# Nanobody design against coenzyme PQQ synthesis protein D from Methylacidimicrobium

Target sequence: MDIAKRERLERAGEAVSTEIDGAIVILQTEDGIYYQLDGVGRRIWELLEEPASLEALVSALVAEFEVDKNRCLADTEALLGELLERRLVRRVGDFR

Starting nanobody, numbered sequentially rather than by an antibody scheme: QVQLVESGGGLVQAEGSLRLSCLVSGDLSNALFIGWYRQAPGKQREFVARIDPLGVRVYADSVRGRFTISKDNSKKTLYLQMGSLQPEDTAVYYCRLRDSSSYWGQGTQVTVSS

The predicted pose of the binder on its target:
Amino acid sequence: MDIAKRERLERAGEAVSTEIDGAIVILQTEDGIYYQLDGVGRRIWELLEEPASLEALVSALVAEFEVDKNRCLADTEALLGELLERRLVRRVGDFR
Amino acid sequence: QVQLVESGGGLVQAEGSLRLSCLVSGDLSNALFIGWYRQAPGKQREFVARIDPLGVRVYADSVRGRFTISKDNSKKTLYLQMGSLQPEDTAVYYCRLRDSSSYWGQGTQVTVSS
């Protein structure tokens, strides 16, 4: 899934998440799976409480964690691509 | 190239626990995720759990609350802690690493007796 660096993404309105034992849990009922996010993955989900671009997310993560920028970009893009495919995240202005 | 070796399977009674290990060797610089799949006799291989470089864990709903995936980077080992095991968890469990292609281990048998 290709994501332009300045394209803004947001949590899908249907995404249901809750906190359990310091991790965020997201239920994807249609596919029968669930996500457990802590650390960097949790922070990405928190930052998406408001619309954000891939570029903005990576900039925030590099400022807060000891991570390589190029690796963080690749890993974050891969996660966002999966979340888009699973309809847990959507492009700003993309209505179902 | 990547090599995966599973271990830790065995025979266990229902409600018991096992911990599976997957020793990883080779070049992991492009890995997208590493995880566990299982195949029961006469059934298709199914997803169990995976973890990505950001530490995001994904589980099949069928193992929710019973299985925990983890990794130890210093030992290059992926773990699956399986609790509250039931006879329907009986399967060959496979470690999988995904990059541009997929790498699979040989599998380890888990048998849960009632």

Every structure and binding outcome here comes from prediction, and nothing has been measured.

## CDR2 and the target's helices

Q: In the binder's CDR2, P53 rests against target D75, and L54 against target V40, D75 and L79. What does P53K/L54G do?

A: It is predicted to be very harmful, and the starting design remains the parent. The model cannot place the variant reliably. Losing leucine's nonpolar bulk is a plausible cause, though this pair does not separate the two substitutions.

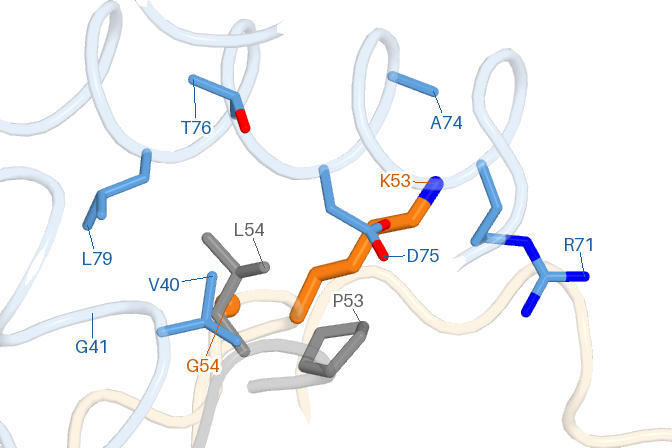
P53K/L54G laid onto the parent's pose near target V40, D75 and L79, with old side chains gray, new ones orange and target residues blue. These views use one predicted model apiece and draw its polar contacts as dashes; only those that persist from model to model count as bonds in the text.

Q: Binder V56 touches target L37 and L79, while P53 meets target D75. How does P53L/V56Q fare?

A: This pair is also predicted to be very harmful. No dependable pose emerges, perhaps because glutamine brings a polar amide between two target leucines.

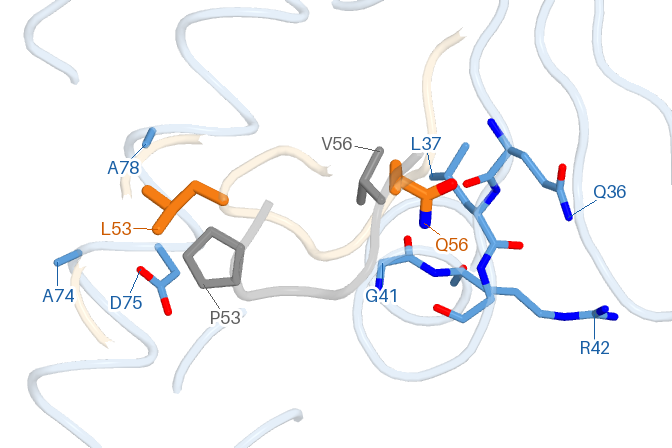
P53L/V56Q laid onto the parent's pose, with target L37, D75 and A78.

Q: What if P53Q alone replaces the binder proline beside target D75?

A: The substitution is predicted to be helpful, and this variant becomes the parent. Q53 still lies against target D75, so the contacts do not explain the gain. Freeing the loop from proline's rigid ring may contribute.

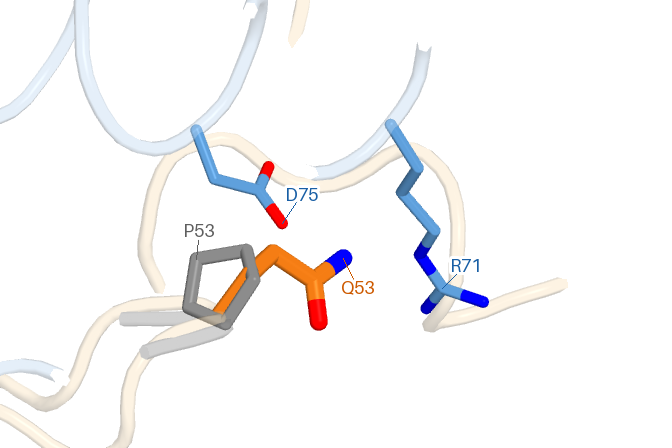
P53Q with target R71 and D75.

Q: Binder D52 only grazes target L79, and G55 makes faint contact with target Q36 and D38. What follows from D52L/G55D?

A: Predicted to be helpful together, both substitutions carry forward. L52 settles against target E82, plausibly suiting that acidic neighbor better than aspartate does. The gain comes despite two apparent costs: D55 sits near the like charge of target D38, and binder R57 loses a salt bridge to that residue. Neither substitution can be credited alone.

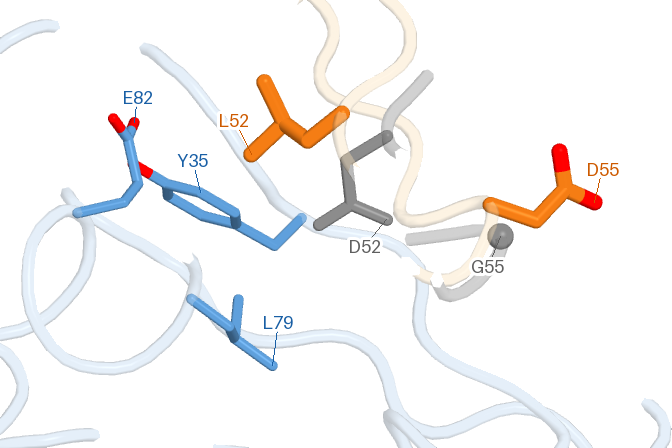
D52L/G55D with target Y35, L79 and E82.

## CDR2 from the helices to the strand edge

Q: Binder L54 contacts target V40, D75 and L79. Y59, at the end of CDR2, lies against target Y34 and shares a backbone hydrogen bond with it. What is the effect of L54Q/Y59T?

A: The variant is predicted to be severely harmful. Q54 hydrogen-bonds to target T76 and the backbone of target G41, but loses target L79. T59 keeps the tyrosine's contacts, while binder S29 and D55 gain contacts with target R71 and D38, respectively. The new bonds probably cannot repay the loss of nonpolar surface at one or both positions.

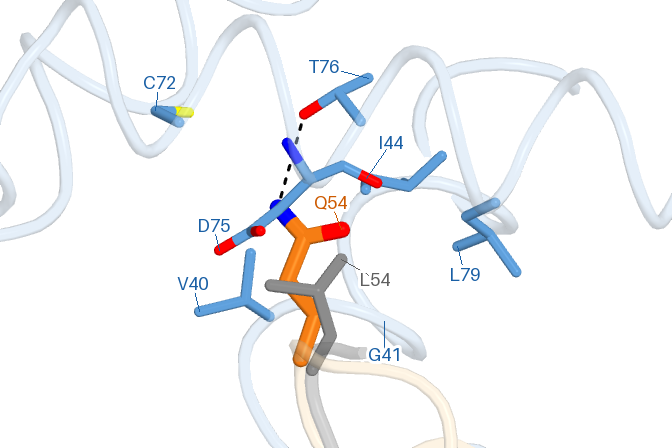
L54Q with target V40, G41, D75, T76 and L79.

Q: Binder V58 sits against target I33 and Y35, next to the pairing of Y59 with target Y34. How does V58L/Y59L compare with the parent?

A: It is predicted to be very harmful. Both leucines keep the same partners, and binder S29 gains a backbone hydrogen bond to target R71, so the contacts leave the loss unexplained. Valine's preference for strands or tyrosine's flat ring may matter.

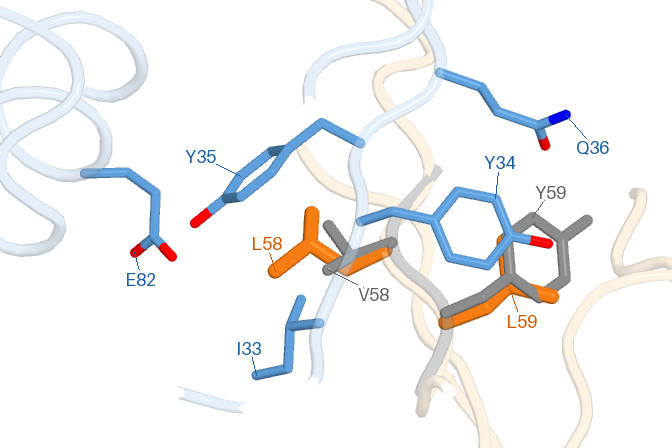
V58L/Y59L with target I33, Y34 and Y35.

Q: Binder L54 nestles against target V40, D75 and L79, and D55 lies near acidic target D38. What happens with L54K/D55T?

A: The change is predicted to be highly harmful, and the binder's placement becomes uncertain. Putting a charged lysine among nonpolar side chains probably outweighs any relief of repulsion at position 55.

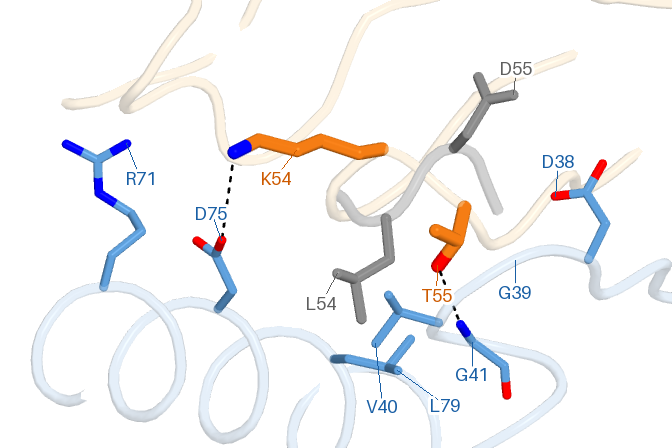
L54K/D55T with target D38, V40, D75 and L79.

Q: The backbone of binder R57 hydrogen-bonds to that of target Q36, and V58 touches target I33 and Y35. What about R57F/V58P?

A: This too is predicted to be very harmful, with no trustworthy pose. Proline fits poorly in strands and may distort the backbone pairing on either side, although its effect is not isolated.

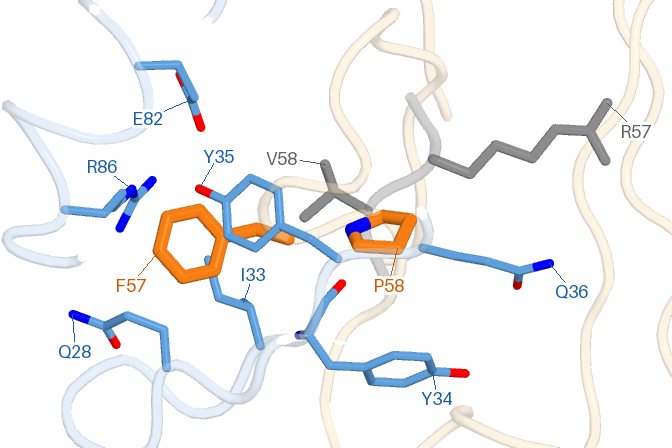
R57F/V58P laid onto the parent's pose, with target I33, Y34, Y35 and Q36.

## CDR3, CDR1 and the strand edge

Q: R98, in the binder's CDR3, has no lasting contact with the target. Does R98K matter?

A: It is predicted to be harmless but brings no gain, so the parent stays. Lysine keeps the charge and likewise finds no stable partner on the target.

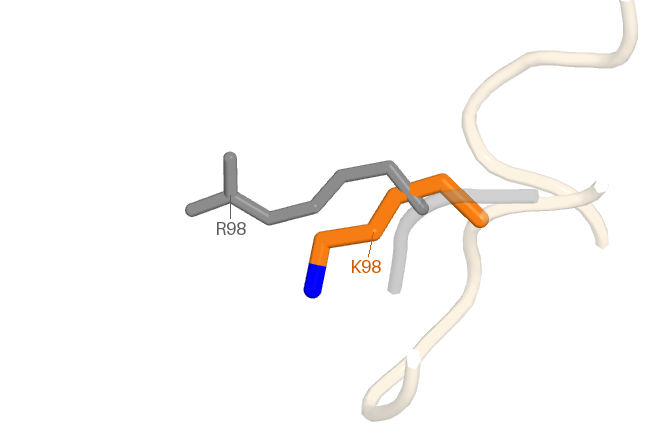
R98K, with no target residue near enough to draw.

Q: R57Y/R98K combines that substitution with one at the binder arginine paired to target Q36. What is the result?

A: The combination is predicted to be helpful and becomes the parent. Y57 keeps the backbone bond and also leans on target Q36, while K98 remains unengaged. Nearby, backbone hydrogen bonds form between binder L54 and target G41, and between binder D55 and target D38. D55 now fits against that aspartate without the close approach of their charges.

Since R98K alone is neutral, R57Y probably supplies the gain, perhaps by helping the loop seat more closely.

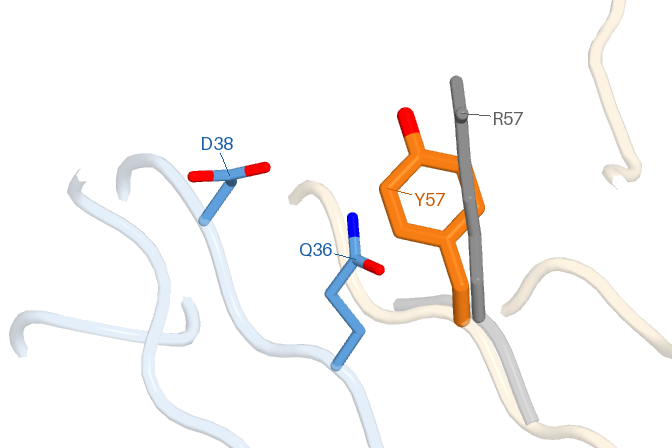
R57Y with target Q36 and D38.

Q: N30, in the binder's CDR1, just brushes target R71, and Y59 pairs with target Y34. What does N30H/Y59F change?

A: Little changes: the pair is predicted to be harmless and is not kept. H30 touches and hydrogen-bonds to target R71 without evident benefit. F59 preserves the contacts with target Y34, suggesting that the hydroxyl at position 59 is dispensable.

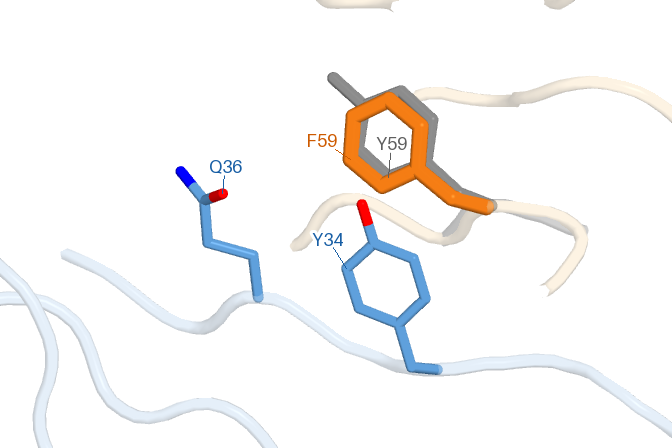
Y59F with target Y34 and Q36.

## The CDR2 turn and neighboring CDR1

Q: Binder L54 and V56 share target L79, with L54 also meeting target V40 and D75, and V56 meeting target L37. How does L54G/V56Y fare?

A: It is predicted to be very harmful, and the model finds no convincing arrangement. Glycine may leave a hollow while tyrosine crowds the space suited to valine.

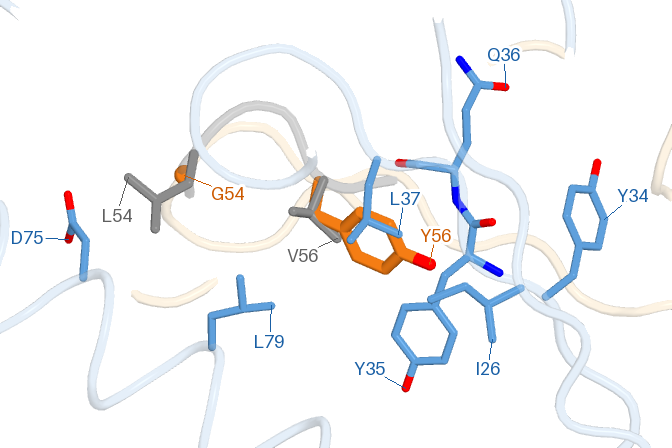
L54G/V56Y laid onto the parent's pose, with target L37, D75 and L79.

Q: Binder Q53 touches target D75. D55 lies against target D38 and G39, with a backbone bond to the former. What comes of Q53N/D55G?

A: The pair is predicted to be harmful. N53 adds a hydrogen bond to target D75, but G55 keeps only its backbone bond. Binder L54, V56 and V58 also lose their packing against target L79, L37 and I33, respectively. A more flexible turn may be loosening the whole segment.

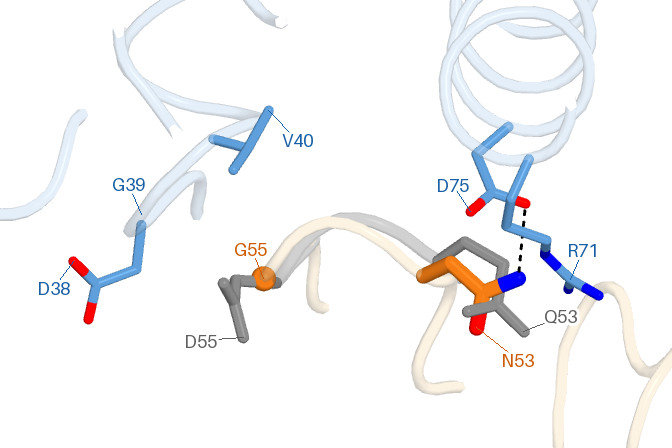
Q53N/D55G with target D38, G39 and D75.

Q: S29, in the binder's CDR1, makes no consistent target contact. What does S29N do?

A: Predicted to be harmless, it leaves the parent in place. N29 gains a backbone hydrogen bond to target R71, but such a peripheral bond may be worth little more than one to water.

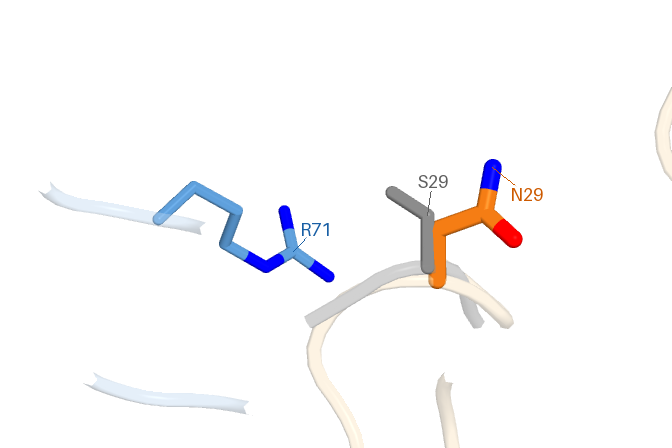
S29N with target R71.

Q: Neighboring binder L28 also lacks a regular partner on the target. How does L28T compare?

A: It is predicted to be harmless and is not carried forward. T28 does not engage the target either, which likely explains the unchanged result.

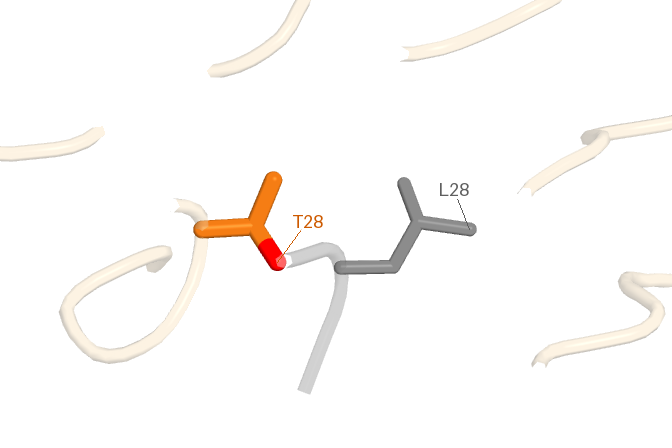
L28T, with the parent laid onto the new pose and no target residue near enough to draw.

## Side chains along CDR2

Q: Binder V56 lies against target L37 and L79. What does V56Q do on its own?

A: The substitution is predicted to be very harmful, leaving no reliable pose. A longer, polar side chain appears ill suited to this nonpolar spot. V56Q could therefore account for the P53L/V56Q result by itself.

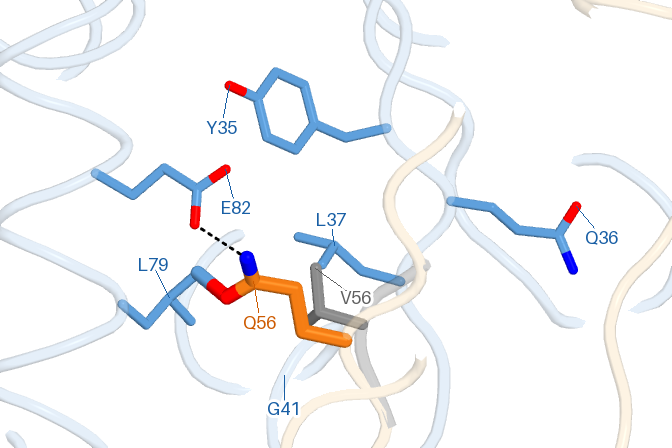
V56Q with target Y35, L37 and L79.

Q: Binder D55 contacts target D38 and G39, and Y57 contacts target Q36. What follows from D55E/Y57M?

A: The pair is predicted to be harmless, with no advantage over the parent, which stays. Backbone bonds and packing persist, although E55 brings its charge near target D38. Methionine seems able to stand in for tyrosine, so position 57 may not need a ring.

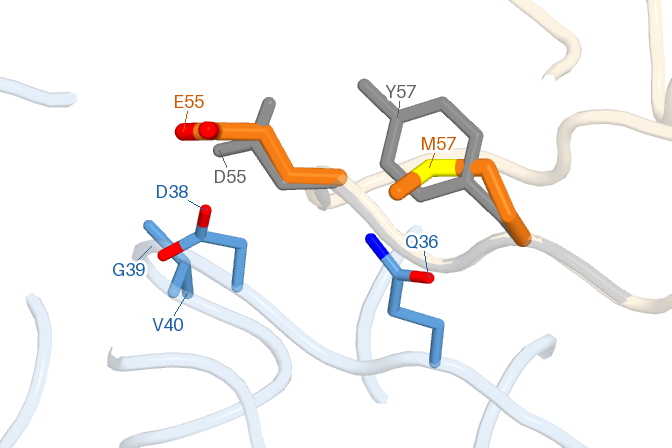
D55E/Y57M with target Q36, D38 and G39.

Q: Q53P/D55G restores two starting residues where the binder meets target D75, D38 and G39. What is the effect?

A: The reversal is predicted to be harmful. P53 still touches target D75, but G55 retains only its backbone bond, and binder L54 loses target L79. Both variants containing D55G lose that contact, hinting that a side chain at 55 supports the turn. Both also alter position 53, however, so the cause remains uncertain.

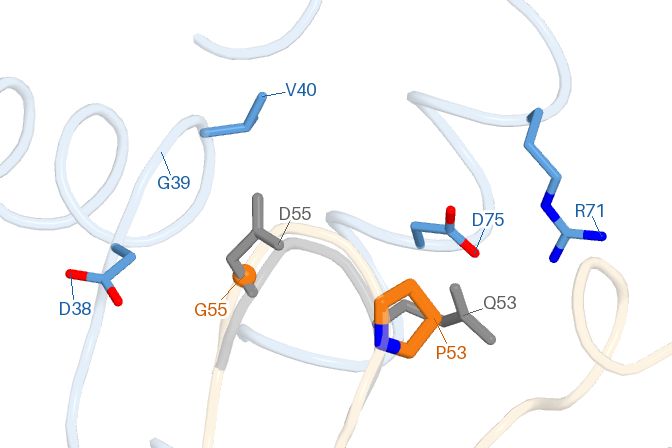
Q53P/D55G with target D38, G39 and D75.

Q: Binder L54 fits against target V40, D75 and L79 and bonds to the backbone of target G41. What does L54G do alone?

A: It is predicted to be severely harmful, and the model no longer settles on a pose. Together with the glutamine and lysine variants, this suggests that leucine's nonpolar side chain anchors the loop.

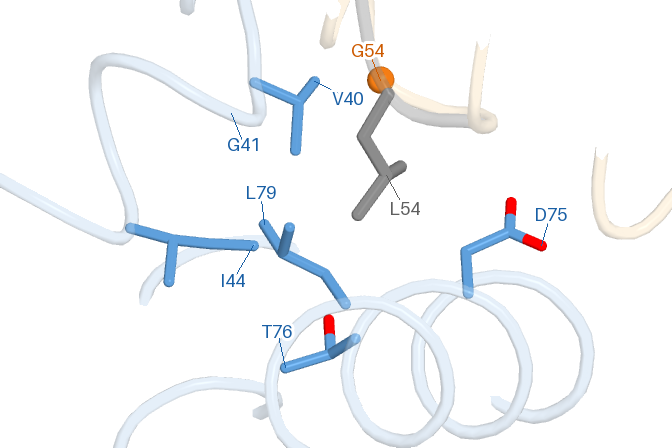
L54G with target V40, G41, I44, D75 and L79.

## The whole interface

The best design carries D52L/P53Q/G55D/R57Y/R98K. It is predicted to bind far better than the start, with a confidently modelled interface.

Final sequence: QVQLVESGGGLVQAEGSLRLSCLVSGDLSNALFIGWYRQAPGKQREFVARILQLDVYVYADSVRGRFTISKDNSKKTLYLQMGSLQPEDTAVYYCRLKDSSSYWGQGTQVTVSS

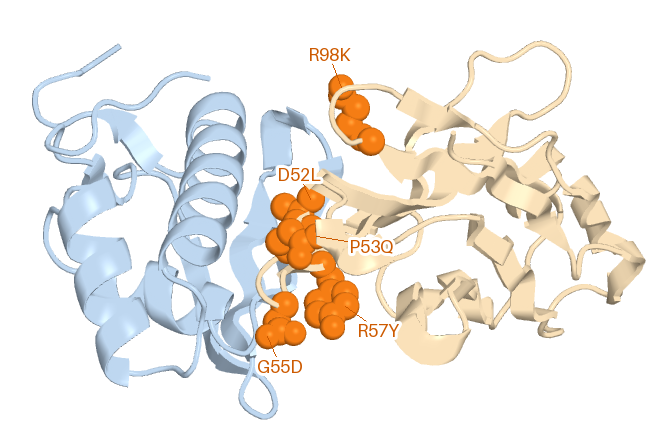
The final complex, with the target pale blue, the binder pale orange and side chains that differ from the start as orange spheres.

The predictions favor an interface carried by CDR2. Binder positions 55, 57 and 59 pair backbone to backbone with target D38, Q36 and Y34, and framework D61 extends the pairing to target G32. Binder R50 forms a salt bridge with target E82, while framework F47 and R64 cover target I33 and Y34. No variant tests R50 or these framework residues.

The clearest predicted preferences are for leucine at binder position 54 and valine at 56, against the nonpolar patch of target L37, V40 and L79. Less firmly, the predictions favor valine at 58 and an aromatic ring at 59. Glutamine is preferred to proline at 53, leucine at 52 is favored together with aspartate at 55, and position 57 suits an uncharged side chain such as tyrosine or methionine that can lie against target Q36.

The predictions argue against glycine or polar residues at 54 and glutamine at 56. Paired substitutions also cast doubt on glycine at 55, tyrosine at 56 and proline at 58. Extra hydrogen bonds from CDR1 to target R71 bring no evident predicted gain, so the priority is to preserve the nonpolar fit and backbone pairing of CDR2.